Interviewer: What is the target?

Designer: It is a dinitrogenase iron-molybdenum cofactor biosynthesis domain-containing protein from Eubacteriales, possibly just one domain of it. The site spans a strand, the following loop and a nearby helix.

Interviewer: The target sequence is: MKFRIAMASSNGAEVDLHFGHANEFQIYEIDGEAHHFVESRYTRPCCQHQSHSASRFDKVIELLSDCEAIFVSQIGGGAADYLISKGIRVFEAPYRIDEVLQITLEQGLLDTRERP

The starting nanobody, numbered sequentially along its chain, is: EVQLQASGGGFVQPGGSLRLSCAASGYSPSYYLMGWFRQAPGKEREFVSAIDLLQVGKTYYADSVKGRFTISRDNSKNTVYLQMNSLRAEDTATYYCAPARSEDDLYNLGKIPYWGQGTQVTVSS

Backbone model:
């Protein structure tokens, strides 16, 4: 099964950007146990000084509308709750992208089969 | 270096509340779950609750505590809490926090790599 995820990263190697300050996302496509880098996407940061509006979160959601999960270094509770309410899985994983991908795939954290 | 410190235990009457804290640092991201476990005298240690340290909003509860206990994590992400409400005598135990690398390991305690000192919770009238 194929899907995409977004890594908030300034350098393409680490998940190093806080969601509120993230201006760059590295997109990966997941296909079973395989993955590959797709592209970088850029935006204006959605928040500063914890000031925000839902419309700024919506712009990031639109930018990443083909992604099922977002990986950031940190995210505030309100922003995380909003993204989750829109059906986006949110991860705080301030590590190397290759390490994050390995752990996530090995542990099945991106498994889309959800049963109550 | 892994650091695990559980605290916040005490004596409380039935129906009361306590909040446990686990200060944790230095563990590998592959141990992405932080769990609370408990052991009553003469019994085996058992799973209570866990929180996913990577996926925001994902938590786990043993059936015996569902609806009464709430696991959470502070804004600094260095501390995991267990809010225990509607406490019963059966909740009396030493409580431990420990990391786990999978949901299955929460029920296979031989796979838990580190156990810190526990904190005693006593529920008695």
């Amino acid at each position: 099964m194929k899907f995409r995820i977004a890594m908030a990263s300034s350098n393409g190697a680490e998940v190093d950007l806080h969601f509120g300050h993230a201006n760059e996302f590295q997109i990966y496509e997941i296909d079973g146990e395989a993955h590959h880098f797709v592209e970088s996407r850029y935006t204006r940061p959605c928040c500063q000084h914890q000031s925000h509006s839902a419309s700024r979160f919506d712009k990031v959601i639109e930018l990443l509308s083909d992604c099922e999960a977002i990986f950031v270094s940190q995210i505030g509770g309100g922003a995380a709750d909003y993204l989750i309410s829109k059906g986006i899985r949110v991860f705080e994983a301030p590590y190397r992208i290759d390490e994050v991908l390995q752990i996530t795939l090995e542990q099945g954290l991106l498994d889309t089969r959800e049963r109550p | 270096e892994v650091q695990l410190q559980a605290s916040g235990g005490g004596f409380v009457q039935p129906g009361g509340s306590l909040r446990l804290s686990c200060a944790a640092s230095g563990y590998s991201p592959s141990y992405y779950l932080m769990g609370w476990f408990r052991q009553a005298p003469g019994k085996e240690r058992e799973f209570v609750s866990a929180i996913d340290l990577l996926q925001v909003g994902k938590t786990y509860y043993a059936d015996s505590v569902k609806g009464r206990f709430t696991i959470s994590r502070d804004n600094s992400k260095n501390t995991v809490y267990l809010q225990m409400n509607s406490l019963r005598a059966e909740d009396t135990a030493t409580y431990y926090c420990a990391p786990a690398r999978s949901e299955d390991d929460l029920y296979n305690l031989g796979k838990i790599p580190y156990w810190g000192q526990g904190t005693q919770v006593t529920v008695s009238s």

How do they meet?

Designer: The binder's CDR2 forms backbone hydrogen bonds with the target's Val90 and Glu92, while CDR1 rests against Tyr95, Ile103, Gln107 and Leu109. Framework Lys77 makes a salt bridge to Glu92. All structures and effects here are computed predictions, evaluated at the interface rather than measured.

Interviewer: The first candidate combines Y32D in CDR1 with D52Y in CDR2. What happens?

Designer: The binder's Tyr32 lies against the target's Gln107 and Leu109, while its Asp52 has no stable partner. Predicted affinity falls. Asp32 keeps only Leu109, and Tyr52 finds nothing. A short, charged side chain probably covers this patch poorly, though either change could be responsible.

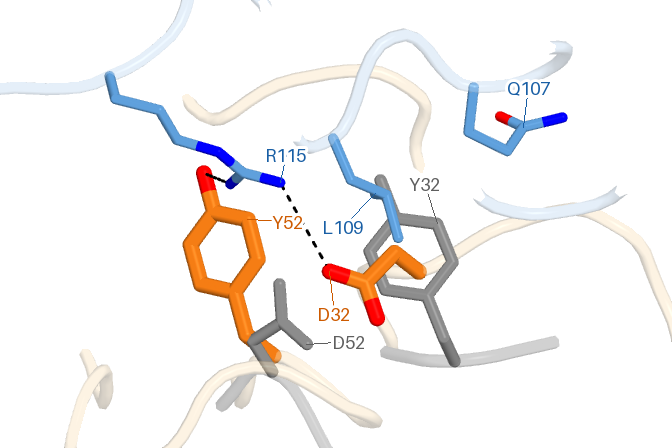
Y32D and D52Y near the target's Gln107 and Leu109, with old side chains gray, new ones orange and target residues blue. Throughout, dashed lines are the polar contacts of just the one model drawn; the text follows the consensus of the predictions, so the two can differ.

Interviewer: What about S30G, in CDR1?

Designer: Ser30 sits against the target's Ile103. This is a predicted loss. Glycine only grazes Ile103 and Gln107, so removing the side chain probably costs packing and loosens the loop.

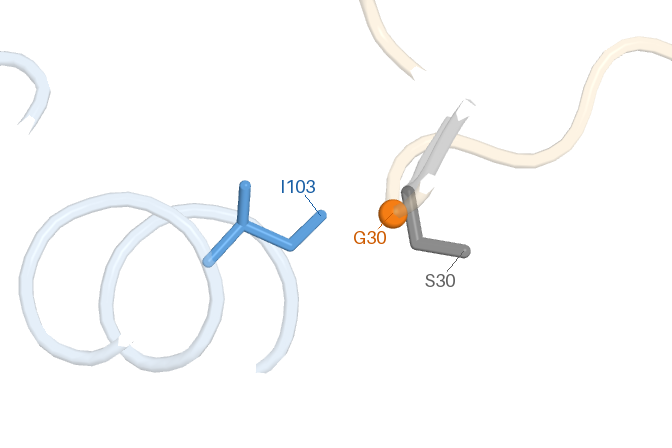
S30G beside the target's Ile103.

Interviewer: And L54I, in CDR2?

Designer: Leu54 contacts the target's Ala93, and its backbone hydrogen bonds to that of Glu92. Predicted binding is far weaker, and no reliable pose emerges. Isoleucine branches closer to the backbone, which may disturb that pairing.

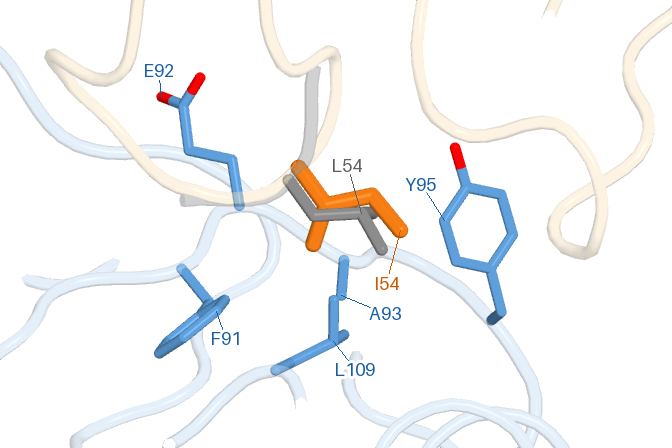
L54I with the target's Glu92, Ala93 and Leu109.

Interviewer: How does Y32L fare with R101G in CDR3?

Designer: Tyr32 covers the target's Gln107 and Leu109, and Arg101 just brushes Gln107. The modelled interaction gets weaker. Leu32 retains only Leu109, while Gly101 stays marginal. Leucine may be too small, or glycine may make CDR3 too flexible.

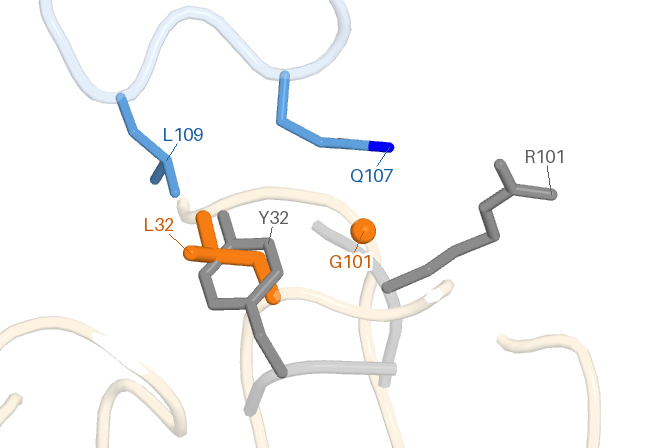
Y32L and R101G near the target's Gln107 and Leu109.

Interviewer: Suppose P29L in CDR1 comes with Q55W in CDR2.

Designer: Pro29 rests on the target's Tyr95 and Ile103, while Gln55 hydrogen bonds to Arg89 and leans on Phe91. Predicted affinity is about the same, so the parent sequence stays. Leu29 also reaches Glu99, and Trp55 lies against Arg89 and Phe91. Extra packing may offset the missing hydrogen bond.

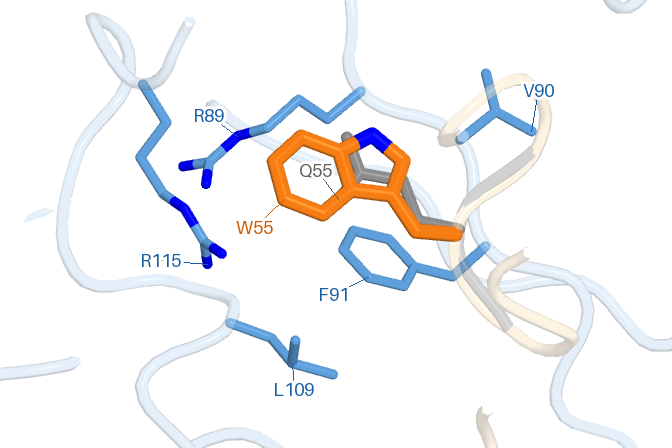
Q55W with the target's Arg89 and Phe91.

Interviewer: What does R101Y do alone?

Designer: Arg101 only skims the target's Gln107. Predicted binding is weaker, although tyrosine skims it too. The binder's Val56 loses the target's Ile84, but that also happens in the previous, neutral candidate, so the contacts offer no clear explanation.

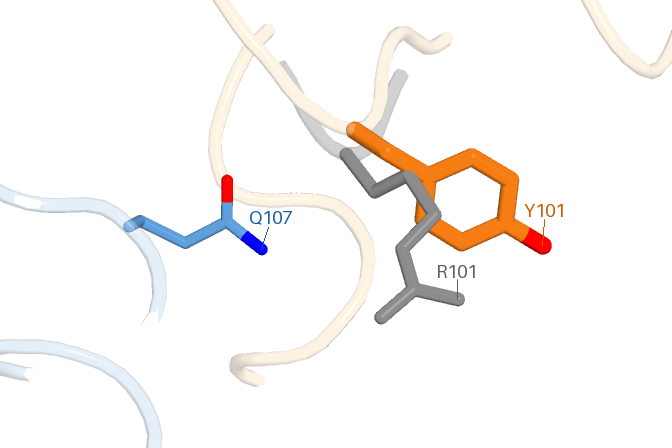
R101Y beside the target's Gln107.

Interviewer: And S30Q together with Y32L?

Designer: Ser30 meets the target's Ile103, and Tyr32 its Gln107 and Leu109. There is a large predicted loss, with no dependable placement of the binder. Leu32 allows a pose when paired with Gly101, so the longer Gln30 may be crowding the helix.

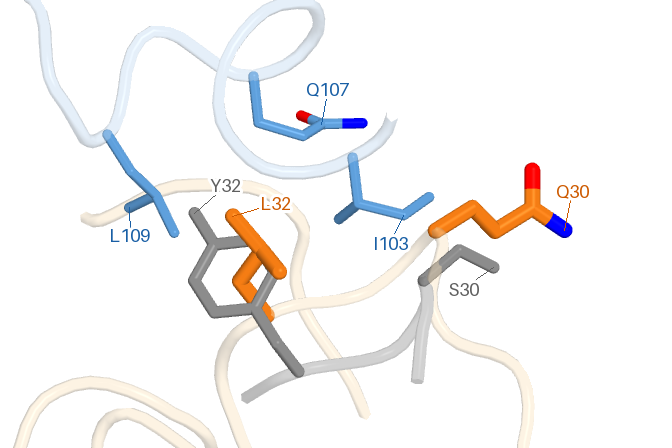
S30Q and Y32L with the target's Ile103, Gln107 and Leu109.

Interviewer: What comes of D52F with Q55N?

Designer: Asp52 has no lasting contact, while Gln55 engages the target's Arg89 and Phe91. Predicted affinity falls sharply, and the pose becomes uncertain. Asparagine may be too short to replace glutamine, or phenylalanine may distort CDR2.

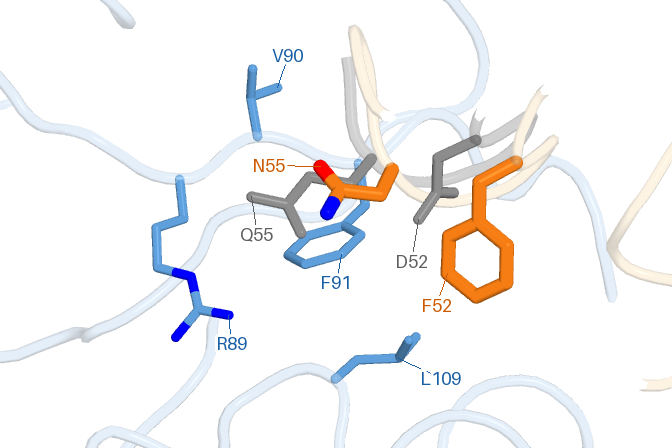
D52F and Q55N near the target's Arg89 and Phe91.

Interviewer: How about Y32M and L54R?

Designer: Tyr32 lies on the target's Gln107 and Leu109, and Leu54 adjoins Glu92 and Ala93. The modelled interaction gets much weaker, leaving no trustworthy pose. Arginine plausibly brings too much length and charge to a snug spot, though methionine may contribute.

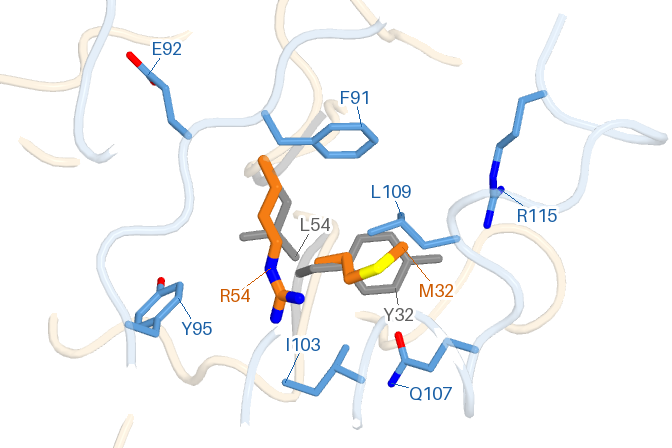
Y32M and L54R with the target's Glu92, Gln107 and Leu109.

Interviewer: What if Y32W accompanies R101I?

Designer: Both old residues face the target's Gln107, Arg101 only faintly, and Tyr32 also meets Leu109. Predicted binding is essentially unchanged, and neither change is kept. Trp32 holds just Leu109, Ile101 remains peripheral, and the binder's Asn75 gains a hydrogen bond to Glu92. A large aromatic ring may substitute for tyrosine better than smaller side chains do.

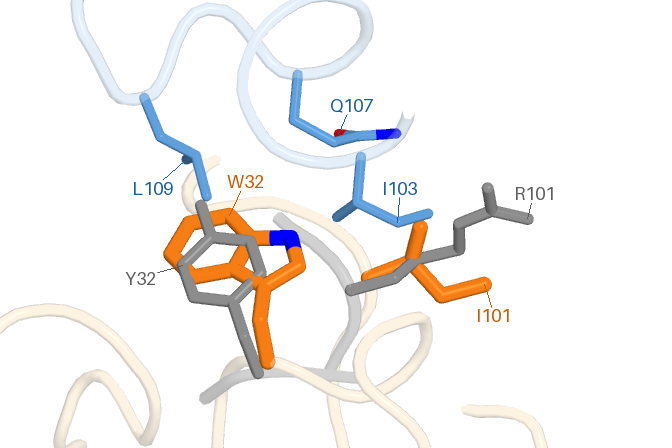
Y32W and R101I near the target's Gln107 and Leu109.

Interviewer: And the CDR2 neighbours L53W and L54E?

Designer: Leu53 hardly reaches the target's Glu92, whereas Leu54 pairs with its backbone and contacts Ala93. The predicted loss is large, with no convincing pose. Glu54 could be repelled by Glu92, and Trp53 could add crowding. Every candidate so far that replaces Leu54 loses its pose.

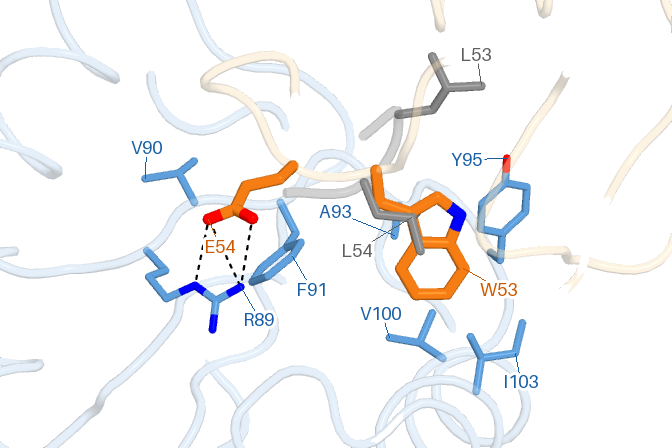
L53W and L54E near the target's Phe91, Ala93 and Tyr95.

Interviewer: What about K58R in CDR2 with E103R in CDR3?

Designer: Neither the binder's Lys58 nor its Glu103 has a consistent partner. Predicted affinity rises, and both changes enter the parent sequence. Each arginine forms a salt bridge with the target's Glu114, in its C-terminal tail. That attraction probably outweighs having Arg58 near the target's positive Arg89, but the two changes' shares cannot be separated.

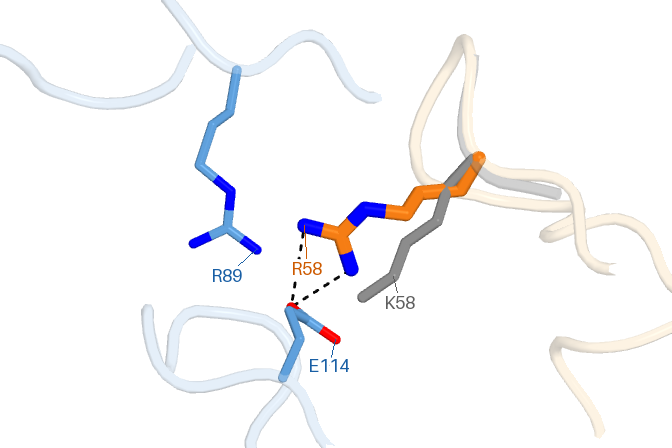
K58R with the target's Arg89 and Glu114.

Interviewer: On that parent sequence, what do P29I and S102N do?

Designer: Pro29 contacts the target's Tyr95 and Ile103, while Ser102 in CDR3 holds nothing steadily. The modelled interaction gets stronger, and both are carried forward. Ile29 keeps proline's partners, and Asn102 grazes Gln107. The binder's Leu54 now reaches Leu109, and its Arg103 touches Arg115. The loops may settle more closely, though neither change is isolated.

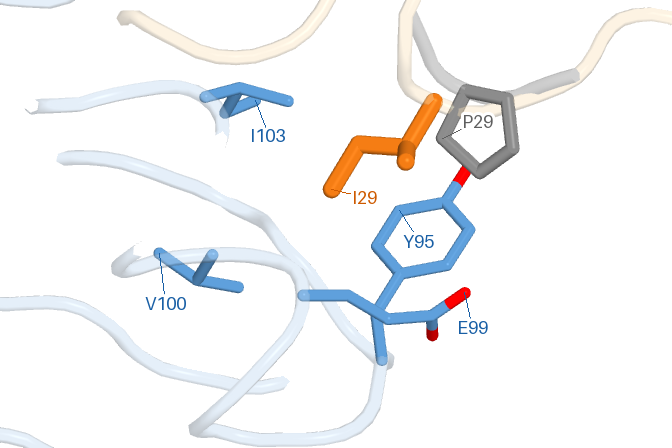
P29I with the target's Tyr95 and Ile103.

Interviewer: And Q55E by itself?

Designer: Gln55 hydrogen bonds to the target's Arg89 and rests on Phe91. This is a predicted gain, and it joins the parent sequence. Glu55 keeps Phe91 and forms a salt bridge with Arg89, so adding a complementary charge at the same length is the likely benefit. In CDR3, Asp104 and Tyr107 gain contact with the target's Pro116, while Arg103 and Asp104 lose contacts with Arg115.

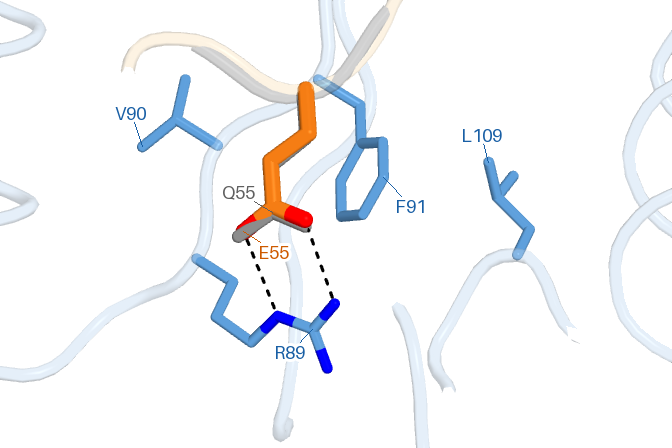
Q55E with the target's Arg89 and Phe91.

Interviewer: What happens with I29S and R103I?

Designer: Ile29 lies against the target's Tyr95 and Ile103, and the binder's Arg103 now hydrogen bonds to the backbone of Arg113. Predicted binding is weaker. Ser29 gains a hydrogen bond to Glu99 but gives up the target's Ile103. The binder's new isoleucine touches Asp111 and Pro116, without the backbone bond. The new contacts apparently do not repay those lost.

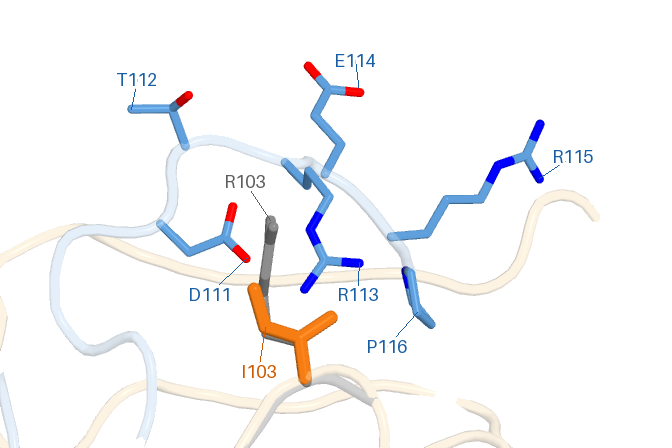
R103I with the target's Asp111, Arg113 and Pro116.

Interviewer: How do I29L and Y32E fare?

Designer: Ile29 meets the target's Tyr95 and Ile103. By now Tyr32 covers Ile103 and Leu109 and hydrogen bonds to the Gln107 backbone. Predicted affinity falls steeply. Leu29 keeps its partners and adds Glu99, but Glu32 retains only Leu109. The binder's Leu54, Lys77 and Arg101 also lose contacts. Since Leu29 appears earlier in a neutral pair, a charge on this hydrophobic patch is the likelier cause.

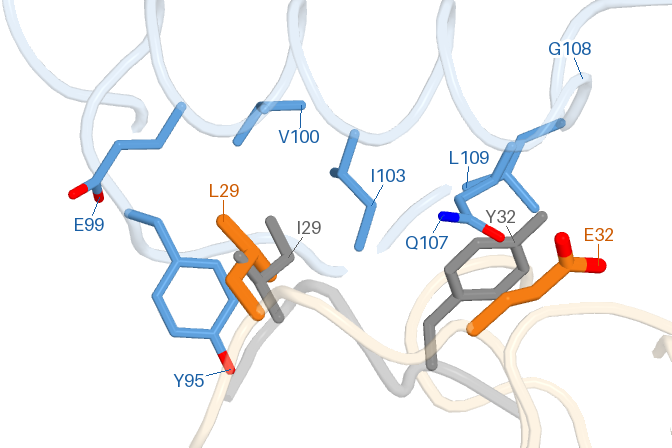
I29L and Y32E with the target's Tyr95, Ile103, Gln107 and Leu109.

Interviewer: What about R101E with R103L?

Designer: Arg101 now has a backbone hydrogen bond with the target's Gln107, and Arg103 bonds to the Arg113 backbone. The result is a predicted loss. Glu101 preserves its bond, whereas Leu103 merely rests on Arg113, and the binder's Lys77 loses its salt bridge. A hydrophobic side chain cannot donate arginine's hydrogen bond, which may matter, as may reversing the charge at 101.

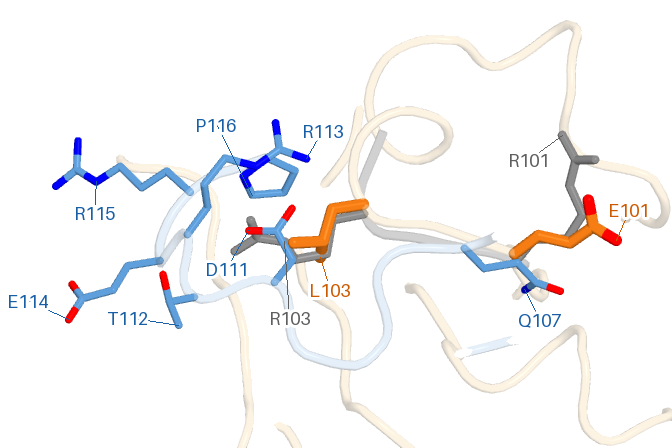
R101E and R103L with the target's Gln107 and Arg113.

Interviewer: And S30Q with Y32D?

Designer: Ser30 and Tyr32 both hydrogen bond with the target's Gln107, and Tyr32 covers Ile103 and Leu109. The modelled interaction gets far weaker. The binder shifts, both new residues make only glancing contact, and Leu54, Lys77 and Arg101 lose partners. Probably CDR1 no longer sits properly against the helix.

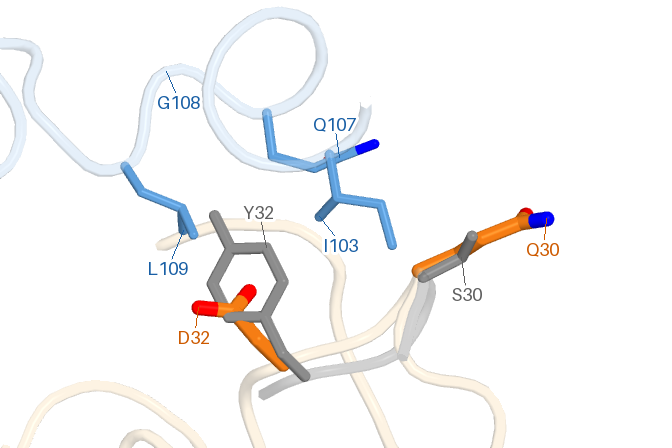
S30Q and Y32D with the target's Ile103, Gln107 and Leu109.

Interviewer: Which design comes out best overall?

Designer: The one carrying P29I, Q55E, K58R, S102N and E103R. Its predicted binding is far stronger than the starting nanobody's, and its interface is modelled with confidence.

Its sequence is: EVQLQASGGGFVQPGGSLRLSCAASGYSISYYLMGWFRQAPGKEREFVSAIDLLEVGRTYYADSVKGRFTISRDNSKNTVYLQMNSLRAEDTATYYCAPARNRDDLYNLGKIPYWGQGTQVTVSS

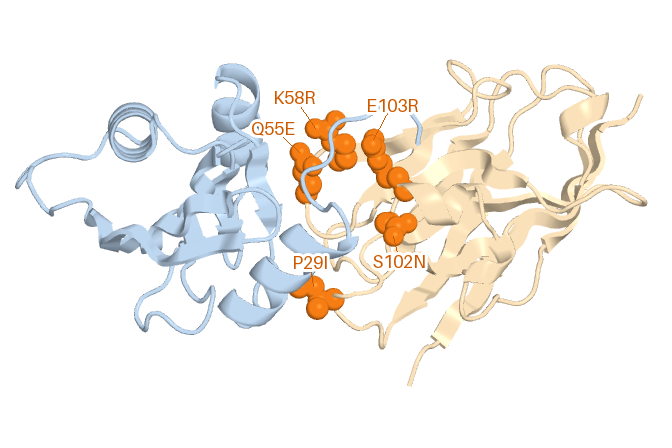
The final complex, with the target pale blue, the binder pale orange and the changed side chains as orange spheres.

Interviewer: So what does this target want from a binder?

Designer: The predictions favor a CDR2 that pairs with the target's strand, with Leu54 bonding to Glu92 and Val56 to Val90 through their backbones. Complementary charges flank it: Glu55 for the target's Arg89 and Lys77 for its Glu92.

In CDR1, they favor a hydrophobic residue at 29 against Tyr95 and Ile103, a small serine at 30, and a large aromatic at 32, ideally tyrosine, over Ile103 and Leu109. In CDR3, Arg103, Asp104 and Tyr107 hold the target's tail from Arg113 to Pro116. Arg58 and Asn102 arrive in favorable pairs, but their own value is uncertain, and the Glu114 salt bridges do not persist.

The predictions argue against replacing Leu54, even with isoleucine, and against glycine at 30 or tyrosine at 101. On evidence from paired changes, they also disfavor glutamine at 30, acidic or smaller side chains at 32, and hydrophobic replacements for the binder's Arg103.